Reshaping a minibinder against an Advenella plasmid mobilization protein

Target sequence: MNEPLSELIRIRVTPRQYQNLNEAATLSGLKLSEYIRRLLITAESLQSELNQLREITDSLQRSQKAENAILETLFLLRCSVSSDQLSSAQKLLNDLGFKTF

Starting binder, 90 residues: SSEIAEFFQLVLRIIKIIVERKGKGSEEILSKLDQLAELIKEYAEKGGTDEKEKEKIIELAEVLVEMLKEEGFEKSARALEKMIEAFEAS

Structure prediction before any mutation:
């Protein structure tokens, strides 16, 4: 997608969040705004994939084809996402008013 | 079934996002994730009944589990282990 960067979003973050974002952007060799954009895109993609996974799991449960392994897979992936830097991106999305799962 | 193969492909896409975001140079892991996803897609497109293709998928996925563990992606590795279990049972 090659849309111009024409829109502005304003959010308030804690001083610690600001420091962490600046440090992460610097370590990544990116300006703060570029780092935040990349983080949001990654978080949106991850939420979309997890939602699709949950929907397939629900479908399997309704047809009584959901094995423990399917449910454990979903649980483990959700835990993996929430225990690293991606959970910070989900929190930013939530603070911006987007639904997070 | 077709739903299990679709589920497996989604699992791999999520693991890929996790690996890419950590910023580690895990190019071999990323390549194998792509390779595995393609094998599963082909398996499903051919009806999901070819036992040799199923065995190839399981073998590559088990290699990927060990690579994920070695690189510190423990929860992703365990998730993939459970995905393999479900796939074998399908």
């Amino acid at each position: 997608m090659n849309e111009p960067l024409s829109e502005l979003i304003r959010i308030r973050v804690t001083p610690r969040q600001y420091q962490n974002l600046n440090e992460a952007a610097t370590l990544s060799g990116l300006k703060l705004s570029e780092y935040i954009r990349r983080l949001l895109i990654t978080a949106e993609s991850l939420q979309s994939e997890l939602n699709q996974l949950r929907e397939i799991t629900d479908s399997l449960q309704r047809s009584q084809k959901a094995e423990n392994a399917i449910l454990e897979t979903l649980f483990l992936l959700r835990c993996s996402v929430s225990s690293d830097q991606l959970s910070s991106a989900q929190k930013l999305l939530n603070d911006l008013g987007f639904k997070t799962f | 079934s077709s739903e299990i193969a679709e589920f497996f492909q989604l699992v791999l896409r999520i693991i890929k996002i996790i690996v890419e975001r950590k910023g580690k140079g895990s190019e071999e892991i990323l390549s194998k994730l792509d390779q595995l996803a393609e094998l599963i897609k082909e398996y499903a497109e051919k009806g999901g009944t070819d036992e040799k293709e199923k065995e190839k998928i399981i073998e590559l996925a088990e290699v990927l589990v060990e690579m994920l563990k070695e690189e510190g992606f423990e929860k992703s590795a365990r998730a993939l282990e459970k995905m393999i279990e479900a796939f074998e049972a399908s």

The site is largely helical, with the target's Leu46, Leu53, Ile56, Ile70, Leu76 and Leu77 forming greasy patches near its charged Glu49 and Glu72. The binder meets it with helices 1 and 4. All structures and binding outcomes here are model predictions, so experiments might show otherwise. Each variant is compared with the parent, the best design so far.

Can I order Arg13His + Ile14Gly without worrying about losing binding? No, predicted binding drops sharply, with no reliable pose. Arg13 forms a salt bridge with target Glu49, and Ile14 rests among target leucines. Histidine is shorter and mostly neutral, and glycine tends to destabilize helices, so either could be responsible.

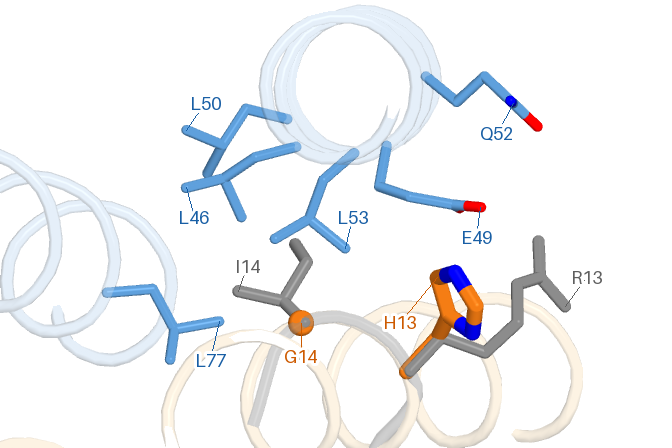
Arg13His + Ile14Gly laid onto the parent's pose near target Leu46, Glu49 and Leu53, with old side chains gray, new ones orange and target residues blue. Only one of the repeated predictions is pictured each time, with dashes for its possible hydrogen bonds; the description keeps to bonds found in a majority of the models.

Suppose someone swaps in Phe7Tyr + Arg21Leu. Is that an upgrade? Yes, a predicted upgrade, and the new parent. Tyr7 keeps the ring's packing and adds hydrogen bonds to target Thr57 and the Ile70 backbone. Leu21 gives up a hydrogen bond to target Tyr35 but stays against target Leu86, a natural partner for a nonpolar side chain.

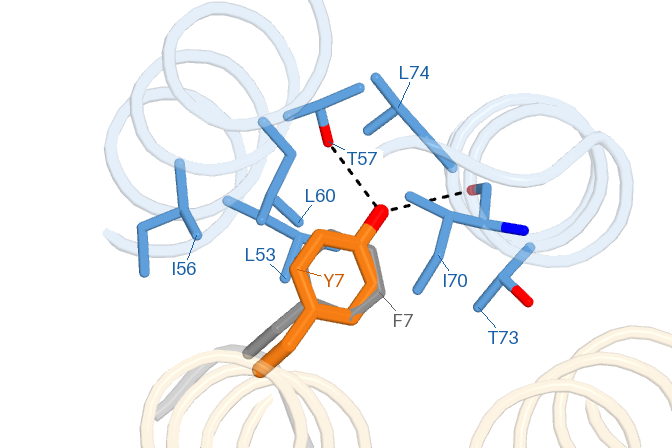
Phe7Tyr with target Leu53, Thr57 and Ile70.

True or false: Ile17Asn + Glu20Ile + Leu30Glu changes binding very little. False; modelled binding improves, and all three swaps carry forward. Asn17 still touches target Leu46, while adding Thr42 and a hydrogen bond to Glu49. The other two positions previously had no steady contact. Now Ile20 leans on target Arg38 and Thr42, and Glu30, in helix 2, pairs with that arginine's charge.

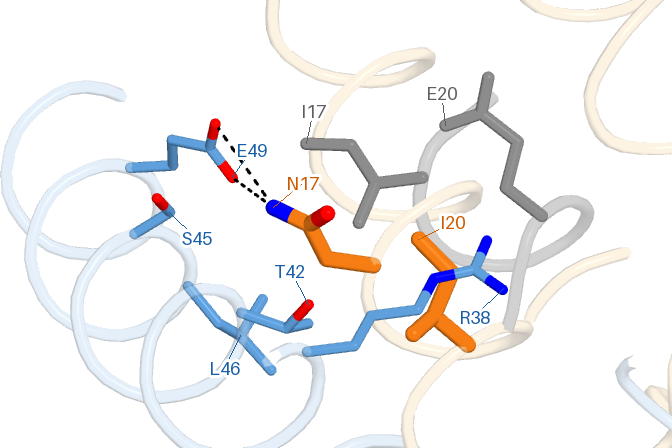
Ile17Asn + Glu20Ile with target Arg38, Thr42 and Glu49.

Would Tyr7Trp + Lys22Ile + Ser76Asn count as affinity maturation? No, it erodes predicted affinity. Trp7 touches target Ile56 and Leu60 but loses tyrosine's hydrogen bonds and its hold on Leu53, Ile70 and Thr73, suggesting too large a ring. The other swaps forfeit hydrogen bonds to target Gln85 and Ser80.

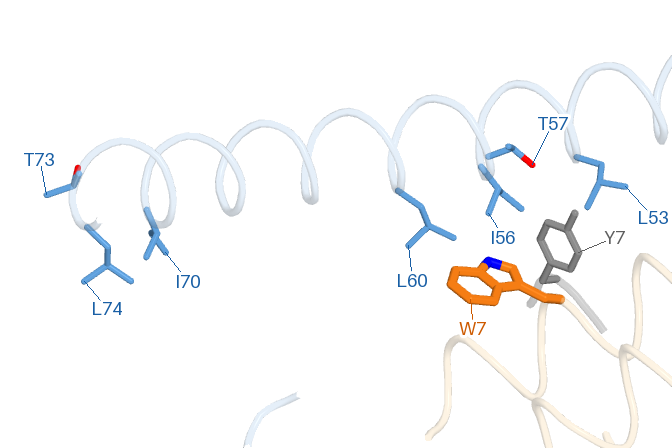
Tyr7Trp with target Leu53, Ile56 and Leu60.

A basic question: what does Leu10Phe + Lys22Tyr + Gly23Leu do to affinity? It greatly reduces predicted affinity, and the model cannot place the binder confidently. Phenylalanine may crowd the spot where Leu10 meets target Glu49, Gln52 and Leu53. Losing Lys22's bond to target Gln85, or the flexible loop glycine, could also matter.

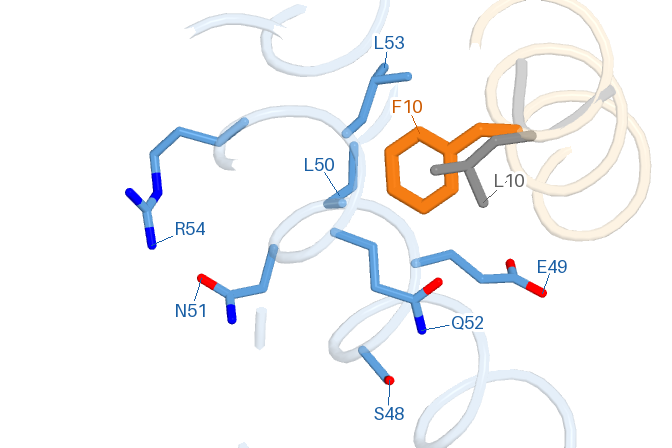
Leu10Phe laid onto the parent's pose near target Glu49, Gln52 and Leu53.

Is binding impaired by Tyr7Ser + Lys22Ser? Yes, severely, in the prediction. Ser7 only grazes target Leu53 and Ile56, probably leaving the ring's hydrophobic seat unfilled. Ser22 also loses lysine's link to target Gln85.

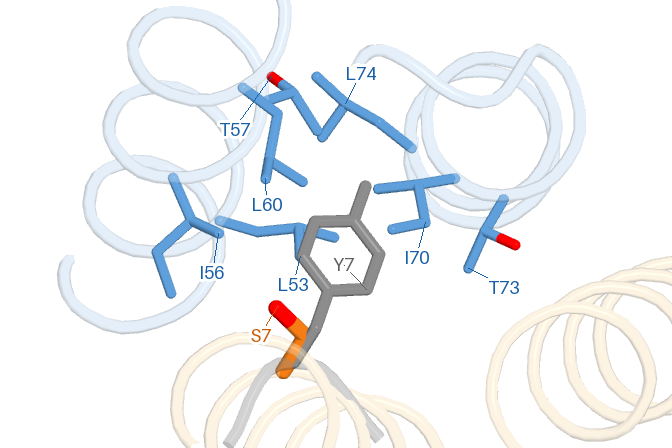
Tyr7Ser with target Leu53, Ile56 and Ile70.

Can I order Ile14Ala + Ser90Asn without putting binding at risk? Yes, binding is expected to improve, and this becomes the parent. Ala14 sheds much of isoleucine's packing but keeps target Leu77 and gains a backbone hydrogen bond to Glu49. Nearby, binder Asn17 picks up a bond to target Ser45, so a smaller side chain may let the helix settle better. At the binder's tip, Asn90 bonds to target Glu67, where serine had no steady partner.

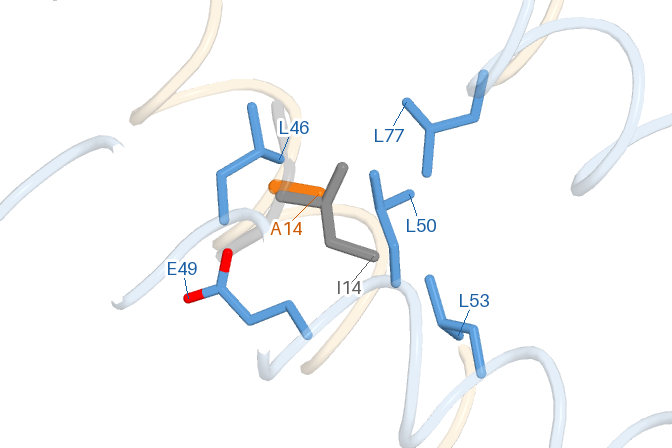
Ile14Ala with target Leu46, Glu49 and Leu77.

Suppose we swap in Leu10Val + Ala14Ile + Leu21Gly. Is that an upgrade? No, a large predicted downgrade. Val10 keeps the same neighbours, and Ile14 regains its leucine contacts at the cost of the backbone bond to target Glu49. Gly21 all but abandons the patch of target Leu39, Thr42 and Ala43 that leucine covers, a plausible part of the loss.

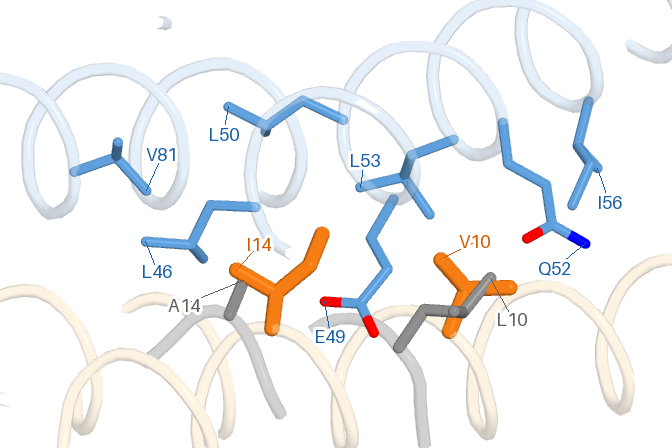
Leu10Val + Ala14Ile with target Leu46, Glu49 and Leu53.

True or false: Arg13Met + Ile20Val makes little difference to binding. False; computed binding deteriorates badly. Met13 still touches target Glu49 but has no charge for a salt bridge. The shorter Val20 keeps target Thr42 and no longer reaches Arg38.

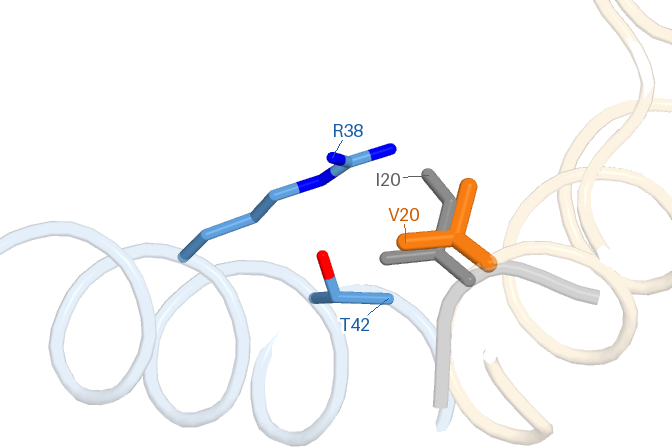
Ile20Val with target Arg38 and Thr42.

Would Tyr7Trp + Lys75Leu be an affinity-maturing change? No, predicted affinity falls steeply, and no trustworthy pose emerges. In the parent, Tyr7 sits between target Leu53 and Ile70, and Lys75 lies against target Cys79 and Ser80. A second setback with tryptophan adds to the suspicion that it is too bulky.

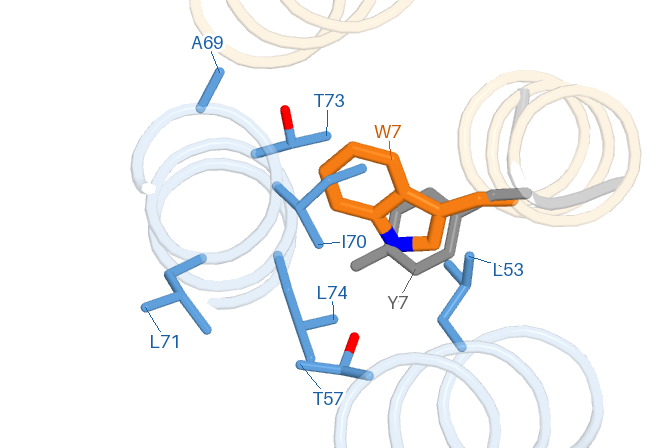
Tyr7Trp laid onto the parent's pose near target Leu53, Ile70 and Thr73.

What does Val11Trp + Lys82Asp do to affinity? The model lowers it drastically and finds no convincing pose. Tryptophan may not fit where Val11 meets target Leu53 and Thr73. Asp82 would replace a salt bridge to target Glu72 with a like charge.

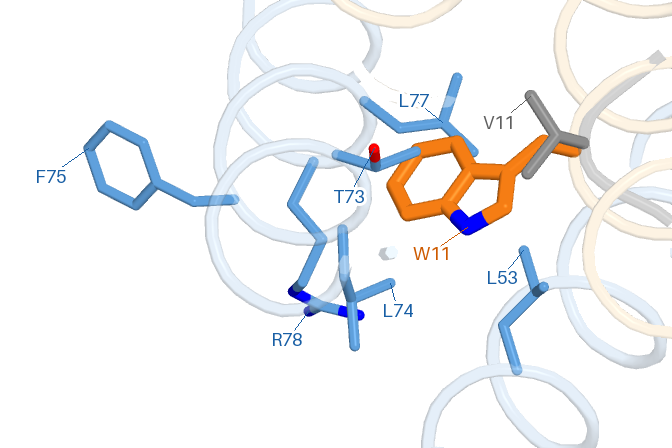
Val11Trp laid onto the parent's pose near target Leu53 and Thr73.

Is binding impaired by Tyr7Phe + Ala14Ile + Asn17Ile? Yes, it is predicted to be much weaker. All three residues pack against the target, but hydrogen bonds disappear: position 7's to target Thr57, position 14's to Glu49, and position 17's to Ser45 and Glu49. Greasy contact alone seems insufficient along this partly polar stretch.

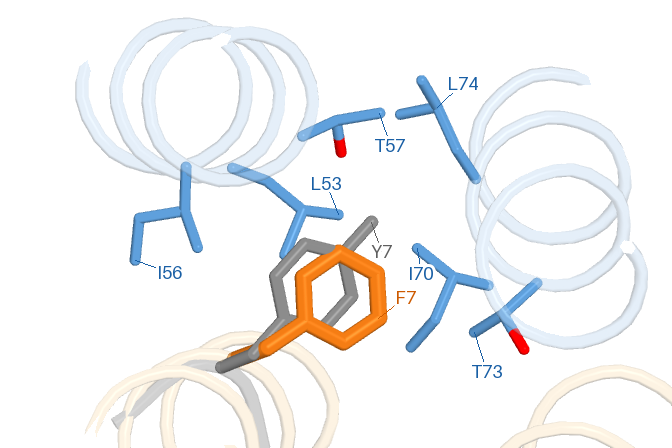
Tyr7Phe with target Leu53, Thr57 and Ile70.

Can I order Tyr7Phe + Lys22Val + Lys75Leu without fear of losing binding? Yes, predicted binding improves, giving a new parent. Phe7 keeps its packing without the bond to target Thr57, so that bond looks dispensable and the previous loss more likely involves positions 14 and 17. Val22 adds target Leu86 to its Gln85 contact, while Leu75 covers target Cys79 and Ser80 as lysine did. No swap can take sole credit.

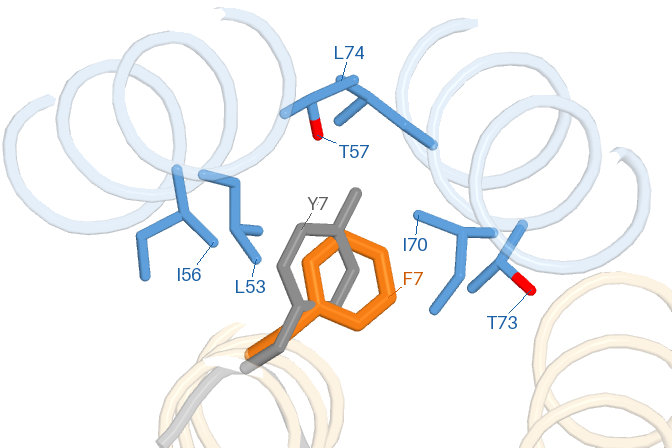
Tyr7Phe with target Leu53, Ile56 and Thr73.

Suppose Arg13Lys + Ile20His + Gly25Met goes in. Is that an upgrade? No, the model sees a major downgrade. Lys13 keeps the charge and the contact with target Glu49, but His20 loses target Arg38 and only brushes Thr42. In the loop, Met25 finds no steady partner where glycine skimmed target Leu27.

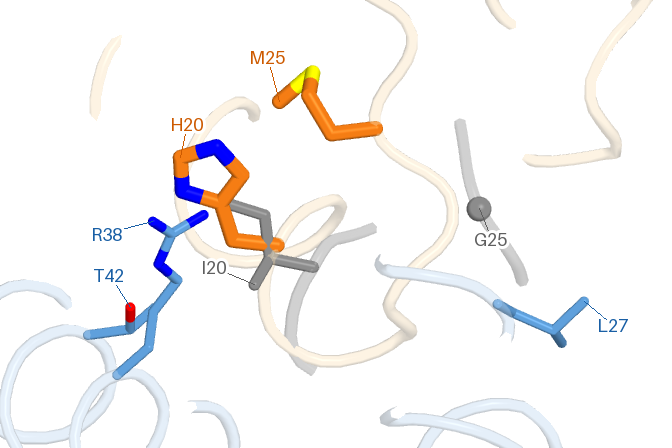
Ile20His + Gly25Met with target Leu27, Arg38 and Thr42.

True or false: Arg13Leu + Ala79Arg + Lys82Glu leaves binding about the same. False; predicted binding is far poorer, with no dependable pose. Leu13 removes a positive charge beside target Glu49. Arg79 brings bulk and charge where alanine nestles against target Leu76 and Leu77, and Glu82 would likely repel target Glu72, lysine's partner.

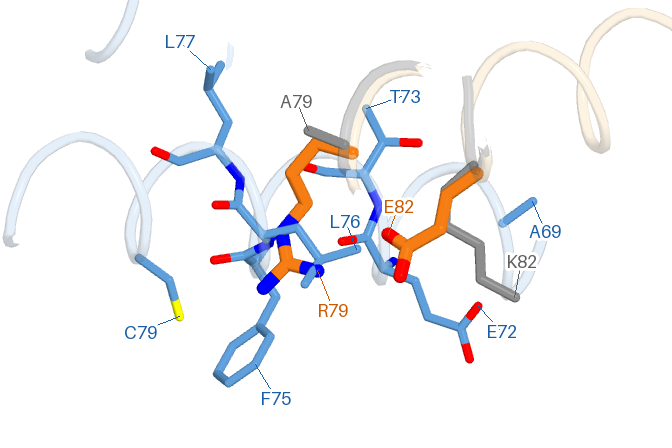
Ala79Arg + Lys82Glu laid onto the parent's pose near target Glu72, Leu76 and Leu77.

Would Gly72Asp + Arg78Leu mature affinity? No, modelled affinity erodes heavily. Asp72 retains the loop's backbone bond to target Gln85, and Leu78 touches target Leu76 just as arginine does. Binder Ala86 slips off target Ile70, but the contacts do little to explain so large a drop.

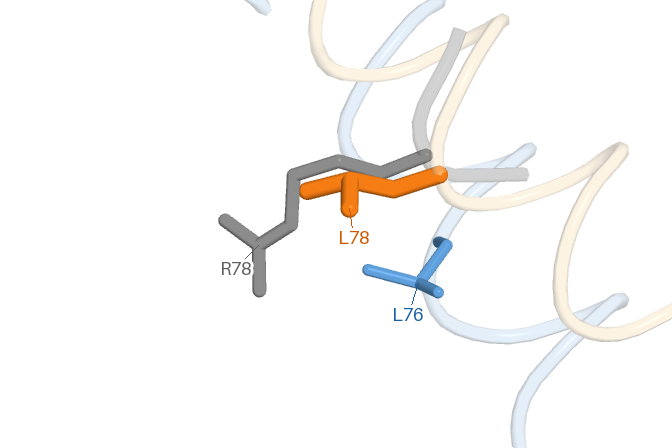
Arg78Leu with target Leu76.

The best design is the variant made by Tyr7Phe + Lys22Val + Lys75Leu. It also carries Ile14Ala + Asn17 in place of Ile17, along with Glu20Ile + Arg21Leu + Leu30Glu + Ser90Asn. Its predicted binding is far better than the starting binder's, and its interface is confidently modelled.

Final binder: SSEIAEFFQLVLRAIKNIVILVGKGSEEIESKLDQLAELIKEYAEKGGTDEKEKEKIIELAEVLVEMLKEEGFELSARALEKMIEAFEAN

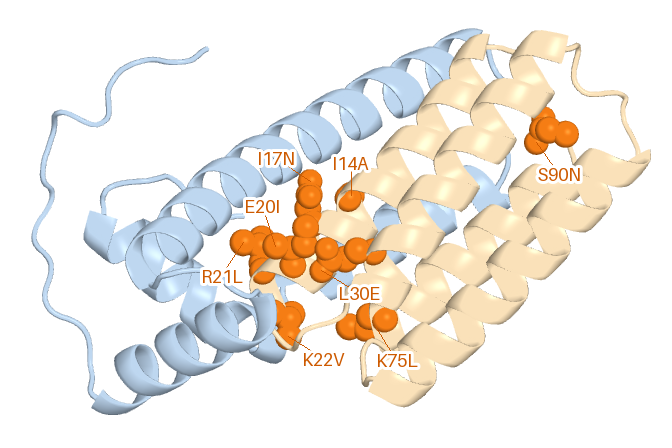
The whole final complex, with the target pale blue, the binder pale orange and side chains that differ from the start as orange spheres.

What does this target want? Since swaps always come in groups, single-position preferences are inferences. On binder helix 1, the predictions favor phenylalanine or tyrosine at 7, with moderate nonpolar side chains at 10 and 11 against target Leu53. Around target Glu49 they favor arginine at 13, a small alanine at 14 and a hydrogen-bonding asparagine at 17. Farther along, Ile20 reaches target Arg38 and Thr42, while Leu21 and Val22 cover the patch around target Leu86.

On helix 4, they favor keeping a small residue at 79 against target Leu76 and Leu77, and lysine at 82 opposite target Glu72, with Asn90 beyond the helix bonding to target Glu67. They argue against tryptophan or serine at 7, large rings at 10 and 11, glycine at 14 or 21, replacing Arg13 or Ile20, and an acidic residue at 82.